The target is a probable Fe(2+)-trafficking protein from Stenotrophomonas maltophilia.

Target sequence: MPRTVFCQYEQRDAEGLDFVPYPGELGQRIFNNIGKQAWAAWLAHQTMLINENRLSPRTPEHRAFLEGELVKFLFEKDAQKPAGFTPEA

Starting nanobody, numbered sequentially along the chain: QVQLQESGGGLVQPGGSLRLSCAASGFADDLTTESWVRQAPGEGREWVSSIYVRIGSTYYADSVKGRFTIARDNVKNTLYLLMDSLKSDDTAVYYCARYELYVWDGTSWGQGTQVTVSS

Modelled complex:
């Protein structure tokens, strides 16, 4: 049977990850509290952040930014949104 | 395209020990996490242990704490799982996995090695 967690992002029971996806206490927090689909949503959002901000994950300052955004996205309501963000028409 | 190959599985009596190895085709870096995951017949996958390569931090499932040790030889680019005090509940196919942080679809899996704990 797949492992089940109560996903804090989705606010429902969801299939959990197959392994701890991130180091340290943050990784344990994700493993215990975030489902597979929520994690995939974060990875998509992370890709957008990397591309839009031209980040390099091998740069320590850029990793710190991405880790901060991870916590906001997965565990905090109303993740930071750019002011004046609008689609082109 | 990292290729992972497990070895070292086999038949062992309860209370016995085994060392599993996982050889990788590509070297790890500071974004690499490596894990052991097992699957018993008729069951889902169970995470066993992880190591975060650059910092060397290790983590274990409660079911194996104190009995299993994850280790890595960075020169040989090889991940190990040292299993002591084996129980019949440890019978499973053991997989190694490598995940690269910040890479969109970065998980690679080995083919597995069978561990059987039987009297």
């Amino acid at each position: 049977m797949p492992r089940t967690v109560f996903c804090q992002y989705e606010q429902r029971d969801a299939e959990g990850l197959d392994f701890v996806p991130y180091p340290g206490e943050l990784g344990q927090r994700i493993f215990n509290n975030i489902g597979k689909q929520a994690w995939a949503a974060w990875l998509a959002h992370q890709t957008m952040l990397i591309n839009e901000n031209r980040l390099s994950p091998r740069t320590p300052e850029h990793r710190a930014f991405l880790e901060g955004e991870l916590v906001k996205f997965l565990f905090e309501k109303d993740a930071q949104k750019p002011a004046g963000f609008t689609p082109e028409a | 395209q990292v290729q992972l190959q497990e070895s070292g599985g086999g038949l062992v009596q309860p209370g016995g020990s085994l060392r599993l190895s996982c050889a990788a085709s590509g070297f790890a870096d500071d974004l690499t996490t490596e894990s052991w995951v097992r699957q018993a017949p008729g069951e889902g996958r169970e995470w066993v242990s992880s190591i975060y390569v650059r910092i060397g931090s290790t983590y274990y499932a409660d079911s194996v704490k104190g009995r299993f040790t994850i280790a890595r030889d960075n020169v040989k680019n090889t991940l190990y799982l040292l299993m002591d005090s084996l129980k019949s509940d440890d019978t499973a196919v053991y997989y190694c996995a490598r995940y690269e942080l910040y890479v969109w679809d970065g998980t690679s899996w080995g083919q597995g090695t069978q561990v059987t704990v039987s009297s």

All the structures and binding changes described here are computational predictions, not measurements.

The first variant, Y102A, was predicted to bind the target less avidly than the starting design. In the binder's CDR3 loop, Y102 had hydrogen-bonded to target Y22 and rested against that residue as well as Q46, P57, R63 and L66. Alanine has neither the ring nor the hydroxyl for that job, which probably explains the loss, although the variant could not be placed reliably on the target. The starting design remained the current lead.

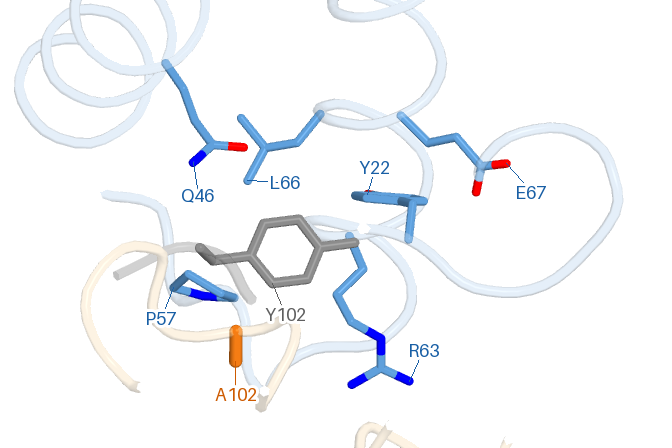
Y102A, with the old side chain in gray, the new one in orange, and target residues including Y22, P57, R63 and L66 in blue. In every panel, a dashed line is a polar contact in that particular model; the text follows the consensus of the predictions, so the two can differ.

With Y102W, the modelled complex seemed more loosely bound. Tryptophan kept an aromatic side chain at this position, but it is bulkier than tyrosine and lacks the hydroxyl that had reached target Y22. No dependable binding geometry emerged, so a poor fit is only an inference. Being aromatic was apparently not enough, and the tyrosine stayed.

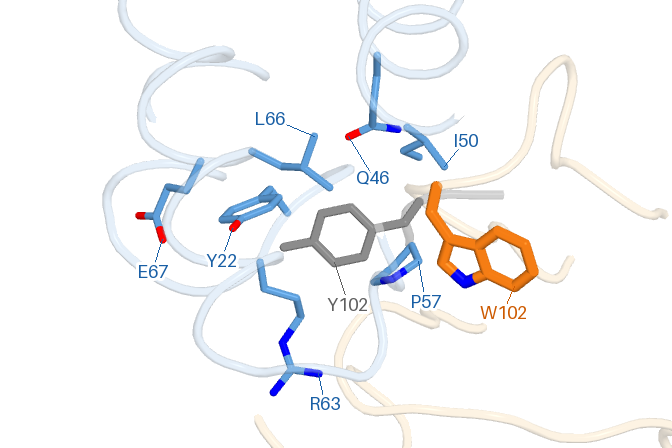
Y102W among target residues Y22, Q46, I50, P57, R63 and L66.

V53I left predicted binding essentially unchanged. This CDR2 position had no consistent contact with the target as either valine or isoleucine. Both are branched and hydrophobic, and the extra carbon presumably had nothing to engage. The substitution was not carried forward.

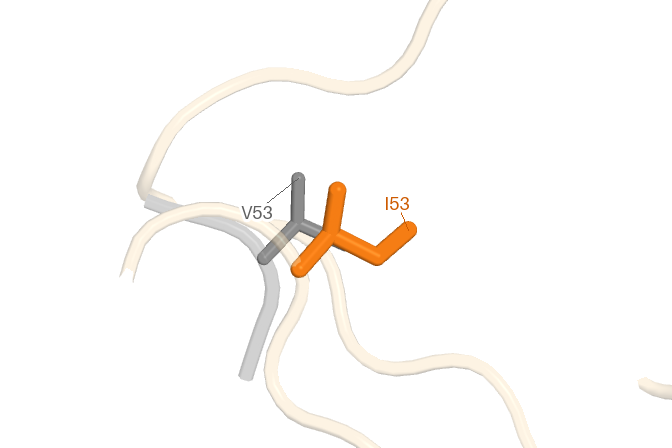
V53I, with no target residue near enough to be drawn.

As a variant of the starting design, Y59L+W104E was a much stronger binder in the predictions. In CDR2, Y59 had touched target G24 and hydrogen-bonded to its backbone, whereas leucine leaned on target V20. In CDR3, W104 had covered target A40, L43 and A44, and glutamate kept the contacts with the helical residues L43 and A44.

New contacts also appeared elsewhere: binder L31 met target P57, binder R54 met target R63, and binder A97 met target F19. That spread suggests that the nanobody settled differently as a whole, though neither substitution could be credited alone. The pair was kept, and this variant became the current lead.

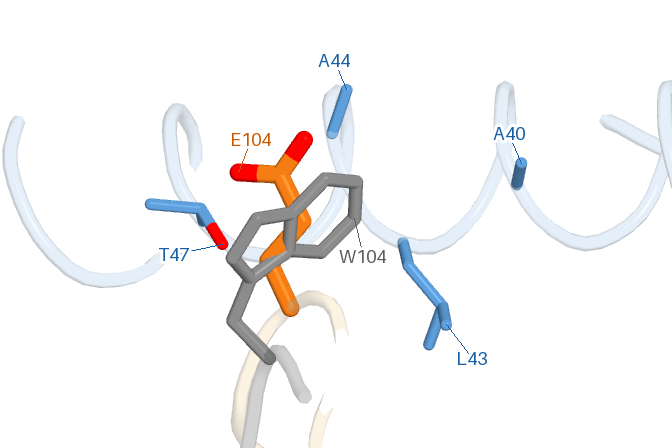
W104E beside target residues A40, L43, A44 and T47.

The T33L variant was expected to bind more avidly than the current lead. Threonine at this CDR1 position had only grazed target V20 and P21, while leucine sat firmly against P21. A longer, nonpolar side chain is a natural partner for a proline ring, and that fit apparently outweighed the loss of a backbone hydrogen bond between binder L101 and target Q46. T33L joined the current lead.

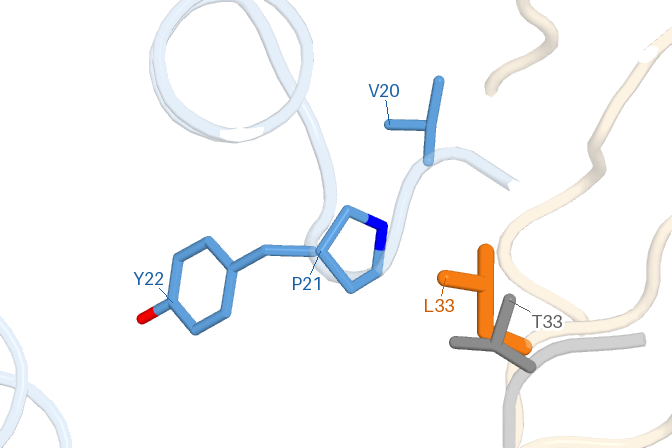
T33L next to target residues V20, P21 and Y22.

With Y102D+E104N, the computed complex looked far more loosely bound. These CDR3 residues had held separate patches of the target, Y102 against P57, R63 and L66, and E104 against L43 and A44. The variant's position was too uncertain to read new contacts from it. Trading a broad ring for a short, charged aspartate is a plausible cause, but the asparagine's share could not be separated out. Both substitutions were dropped.

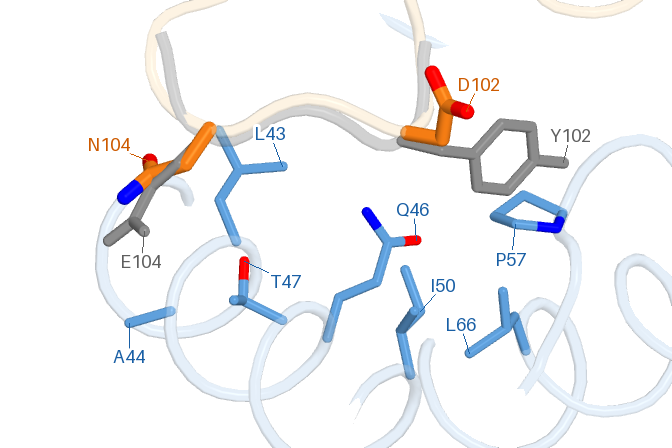
Y102D+E104N with target residues including L43, A44, P57 and L66.

L31E greatly strengthened predicted binding. Leucine at this CDR1 position had lain against target P57 and R58. Glutamate instead ran alongside target R63 and formed a salt bridge with it. Binder R54 was also near that arginine, so a negative charge may have been especially useful in an otherwise positive neighborhood.

Elsewhere, binder L33 gained contact with target P23, binder L59 moved from target V20 to Q28, and binder D30 lost its salt bridge to target R58. The variant became the current lead, now carrying L31E+T33L+Y59L+W104E.

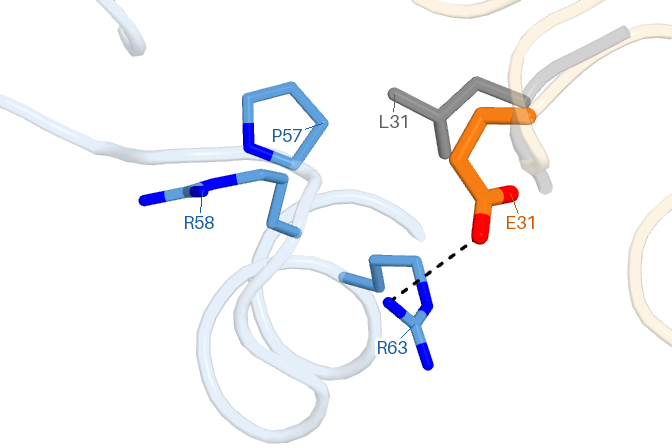
L31E near target residues P57, R58 and R63.

Made on this new background, Y102E was predicted to be a much weaker binder. The tyrosine had been in contact with target P57, R63 and L66, and the glutamate variant yielded no trustworthy arrangement of the complex. An acid might look like a good match for R63, but the proline, the leucine and the arginine's hydrocarbon stem probably offer a surface better suited to a ring. The current lead kept Y102.

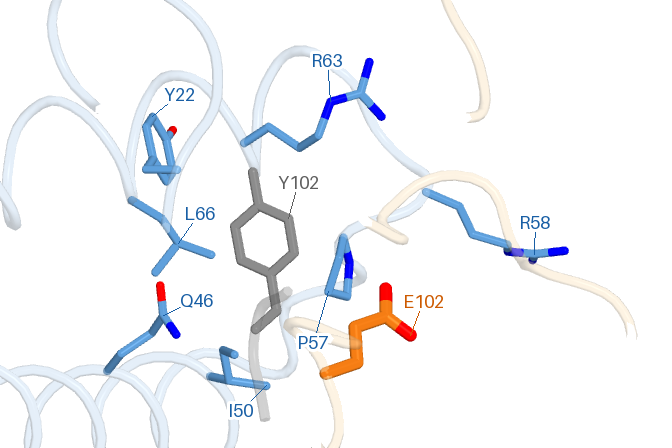
Y102E laid onto the earlier design's pose, with target residues including P57, R58, R63 and L66.

The V103M variant was expected to bind about as well as the current lead. Valine at this CDR3 position only brushed target L43 and Q46, and the longer, more flexible methionine did the same. Sitting between well-engaged residues did not make this side chain an important contact itself. Valine was retained.

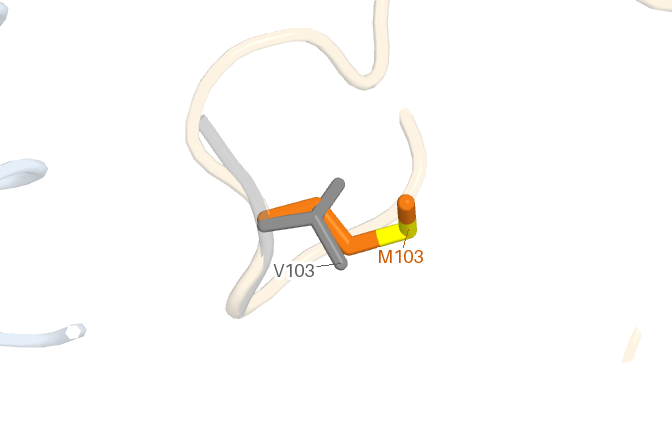
V103M, with no target residue within drawing distance.

With L33S+T107I, the modelled complex seemed much less tightly bound. Binder L33 had spanned target P21, Y22 and P23, and the small, polar serine kept no lasting contact. In CDR3, position 107 touched target F19 as either threonine or isoleucine. Binder R45 gained packing against target D18, but binder S35 and V37 lost theirs against F19, as did binder E31 against R63. Losing the leucine looks like the more probable cause, though it was not tested alone. Neither substitution was kept.

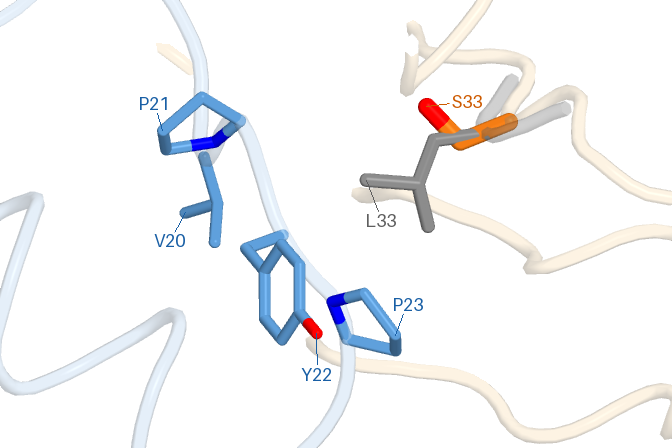
L33S beside target residues V20, P21, Y22 and P23.

L101Y sharply weakened computed binding. Like the leucine before it, tyrosine at this CDR3 position lay against target Y22 and P23, and it added a backbone hydrogen bond to target Q46. Binder L33 lost touch with target P23, while binder L59 picked up V20. These modest shifts do not explain so large a drop, although the bigger ring may have crowded the site. The leucine stayed.

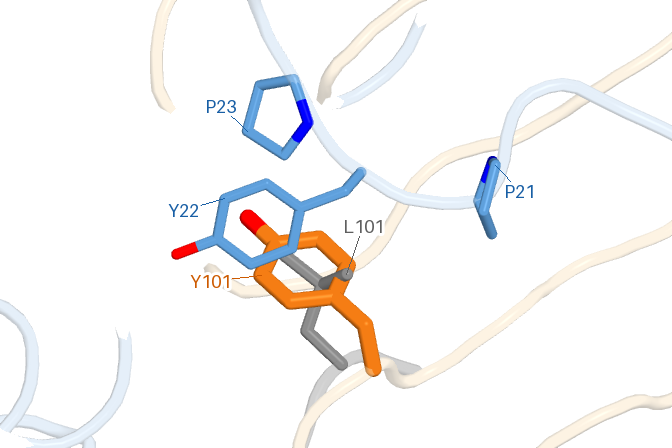
L101Y against target residues P21, Y22 and P23.

Compared with the current lead, E31F+R54K was a far weaker binder in the predictions. Phenylalanine gave up the salt bridge to target R63 and rested on P57 and R58, much as the original leucine had. In CDR2, lysine at position 54 kept a positive charge close to R63. The variant therefore retained a likely repulsion while losing the acid that may have offset it, though an effect of the lysine itself could not be excluded. It was set aside.

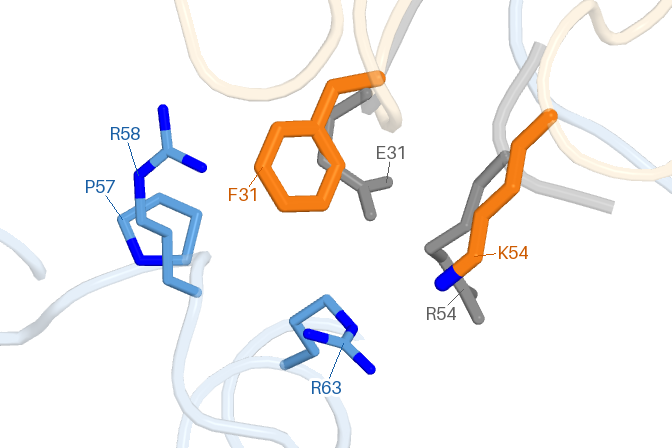
E31F+R54K with target residues P57, R58 and R63.

The Y102S variant was predicted to bind far less avidly than the current lead. Serine has a hydroxyl, as tyrosine does, but nothing to replace the ring that had met target P57, R63 and L66. Its own contacts could not be assigned with confidence. Together with the earlier substitutions here, the result suggested that tyrosine's particular size and shape mattered, and Y102 remained.

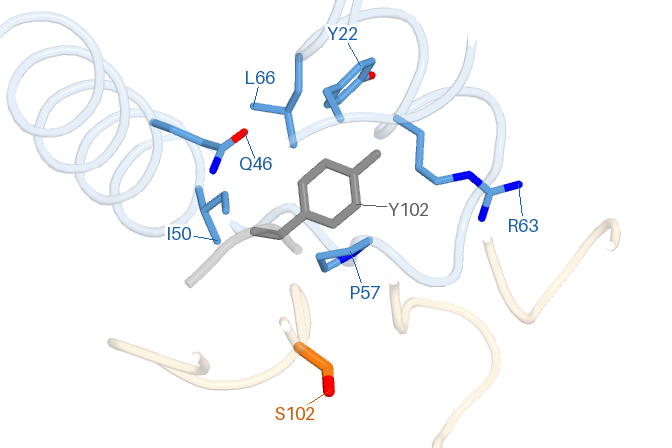
Y102S superimposed on the earlier design's pose, near target residues Y22, P57, R63 and L66.

With Y52I, the computed complex appeared much more loosely held. Both side chains at this CDR2 position touched target P23, and the only other change was a shift of binder L59 from target Q28 to V20. The contacts alone do not account for the loss. Aromatic rings often stack favorably on proline, which a branched isoleucine may have been unable to imitate. The current lead was unchanged.

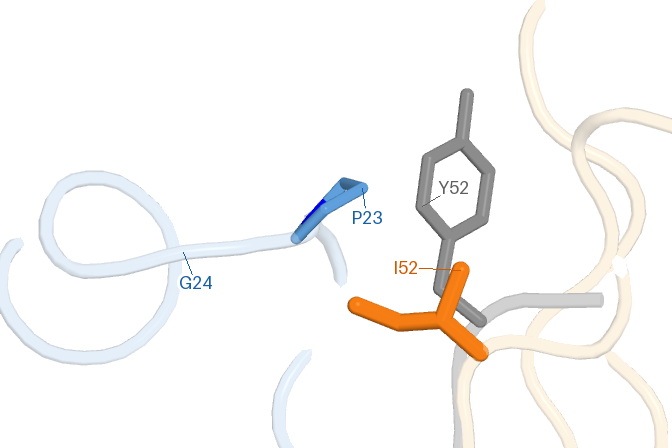
Y52I next to target residues P23 and G24.

L59Y left predicted binding about where it was. Leucine had touched target Q28, while the restored tyrosine lay against P23 and G24 and regained its hydrogen bond to the G24 backbone. The two arrangements seemed comparably useful. This hints that W104E mattered more in the earlier Y59L+W104E gain, although the background had since changed. The current lead kept L59.

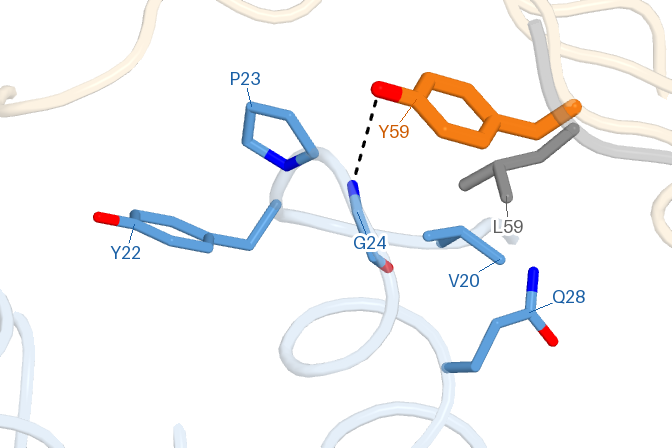
L59Y among target residues V20, P23, G24 and Q28.

As a variant of the current lead, Y99D+Y102N was predicted to be a much poorer binder. In CDR3, Y99 had covered target F19 and P21 and hydrogen-bonded to W39, while Y102 had covered P57, R63 and L66. Short polar or charged side chains probably could not replace rings on these largely nonpolar surfaces. With no reliable structure for the variant, the loss could not be divided between the substitutions, and both were discarded.

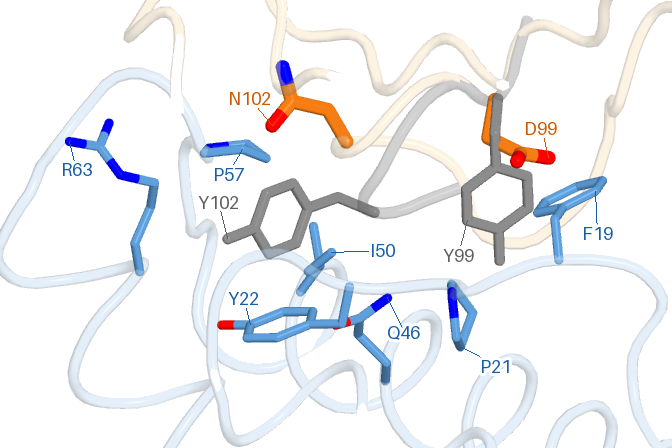
Y99D+Y102N laid onto the earlier design's pose, with target residues including F19, P21, P57 and R63.

The E31F+E104A variant was expected to bind much less avidly than the current lead. Phenylalanine again exchanged the salt bridge with target R63 for contact with P57 and R58. Alanine at 104 only skimmed target L43 and T47, where glutamate had rested on L43 and A44, and binder L33 lost target P23. Either substitution could have contributed, but E31F had now accompanied large losses with different partners. Neither was carried forward.

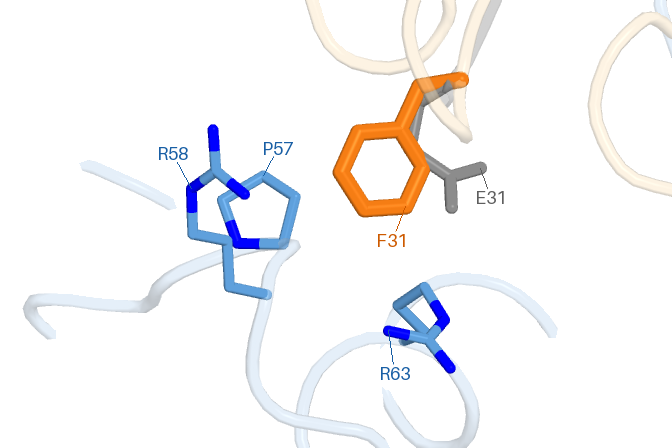
E31F near target residues P57, R58 and R63.

With E31V+E104F, the modelled complex seemed far more loosely bound. Valine touched only target R58, leaving no salt bridge to R63, while phenylalanine preserved the contacts with L43 and A44. Binder L33 slipped away from target Y22 and P23. Binder R54 was no longer close to the like charge of R63, but any relief was evidently insufficient. Loss of the acid at 31 again fits the result, without clearing E104F, and the current lead stood.

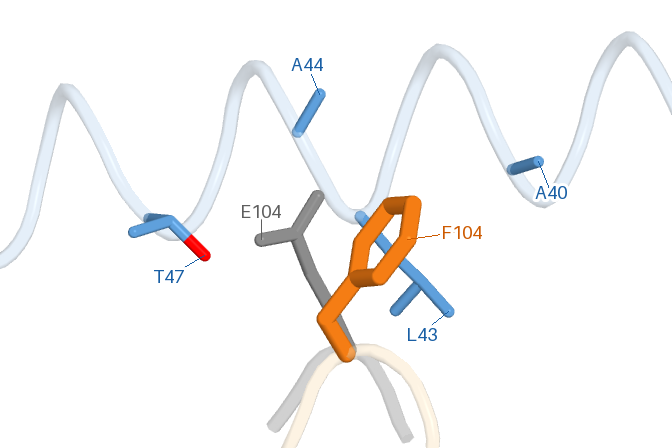
E104F beside target residues A40, L43, A44 and T47.

The best design overall was L31E+T33L+Y59L+W104E. It was predicted to bind far more strongly than the starting nanobody, and its interface was modelled with confidence.

Final sequence: QVQLQESGGGLVQPGGSLRLSCAASGFADDETLESWVRQAPGEGREWVSSIYVRIGSTLYADSVKGRFTIARDNVKNTLYLLMDSLKSDDTAVYYCARYELYVEDGTSWGQGTQVTVSS

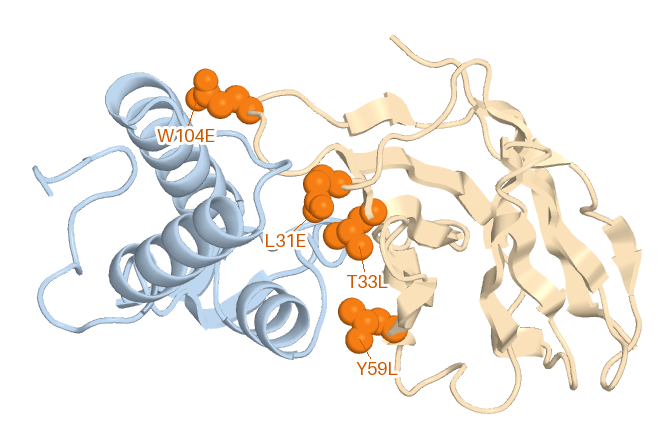
The whole final complex, with the target in pale blue, the binder in pale orange, and side chains that differ from the start as orange spheres.

Against this target, the predictions favor a binder that covers the loop from F19 to P23 with nonpolar and aromatic side chains. Binder L33, Y52 and L101 covered its proline-rich end, and identity mattered: leucine beat threonine at 33 and tyrosine at 101, while tyrosine beat isoleucine at 52. Binder Y99 and the framework residues V37, W47 and W109 gathered around target F19, though none was varied alone.

Around target R63, the predictions favor glutamate at binder position 31 for a salt bridge, and tyrosine at 102 to lie against P57, R63 and L66. Glutamate at 104, beside target L43 and A44, is a reasonable choice, but its support comes only from paired substitutions. There is more freedom at binder position 59, where leucine and tyrosine did similarly, and at 53 and 103, which tolerated modest hydrophobic changes.

The changes to avoid, by these predictions, are replacing Y102, putting a hydrophobic residue at 31, placing a small polar one at 33, and assuming that a different side chain at 52 or 101 will serve just because it touches the same target residues.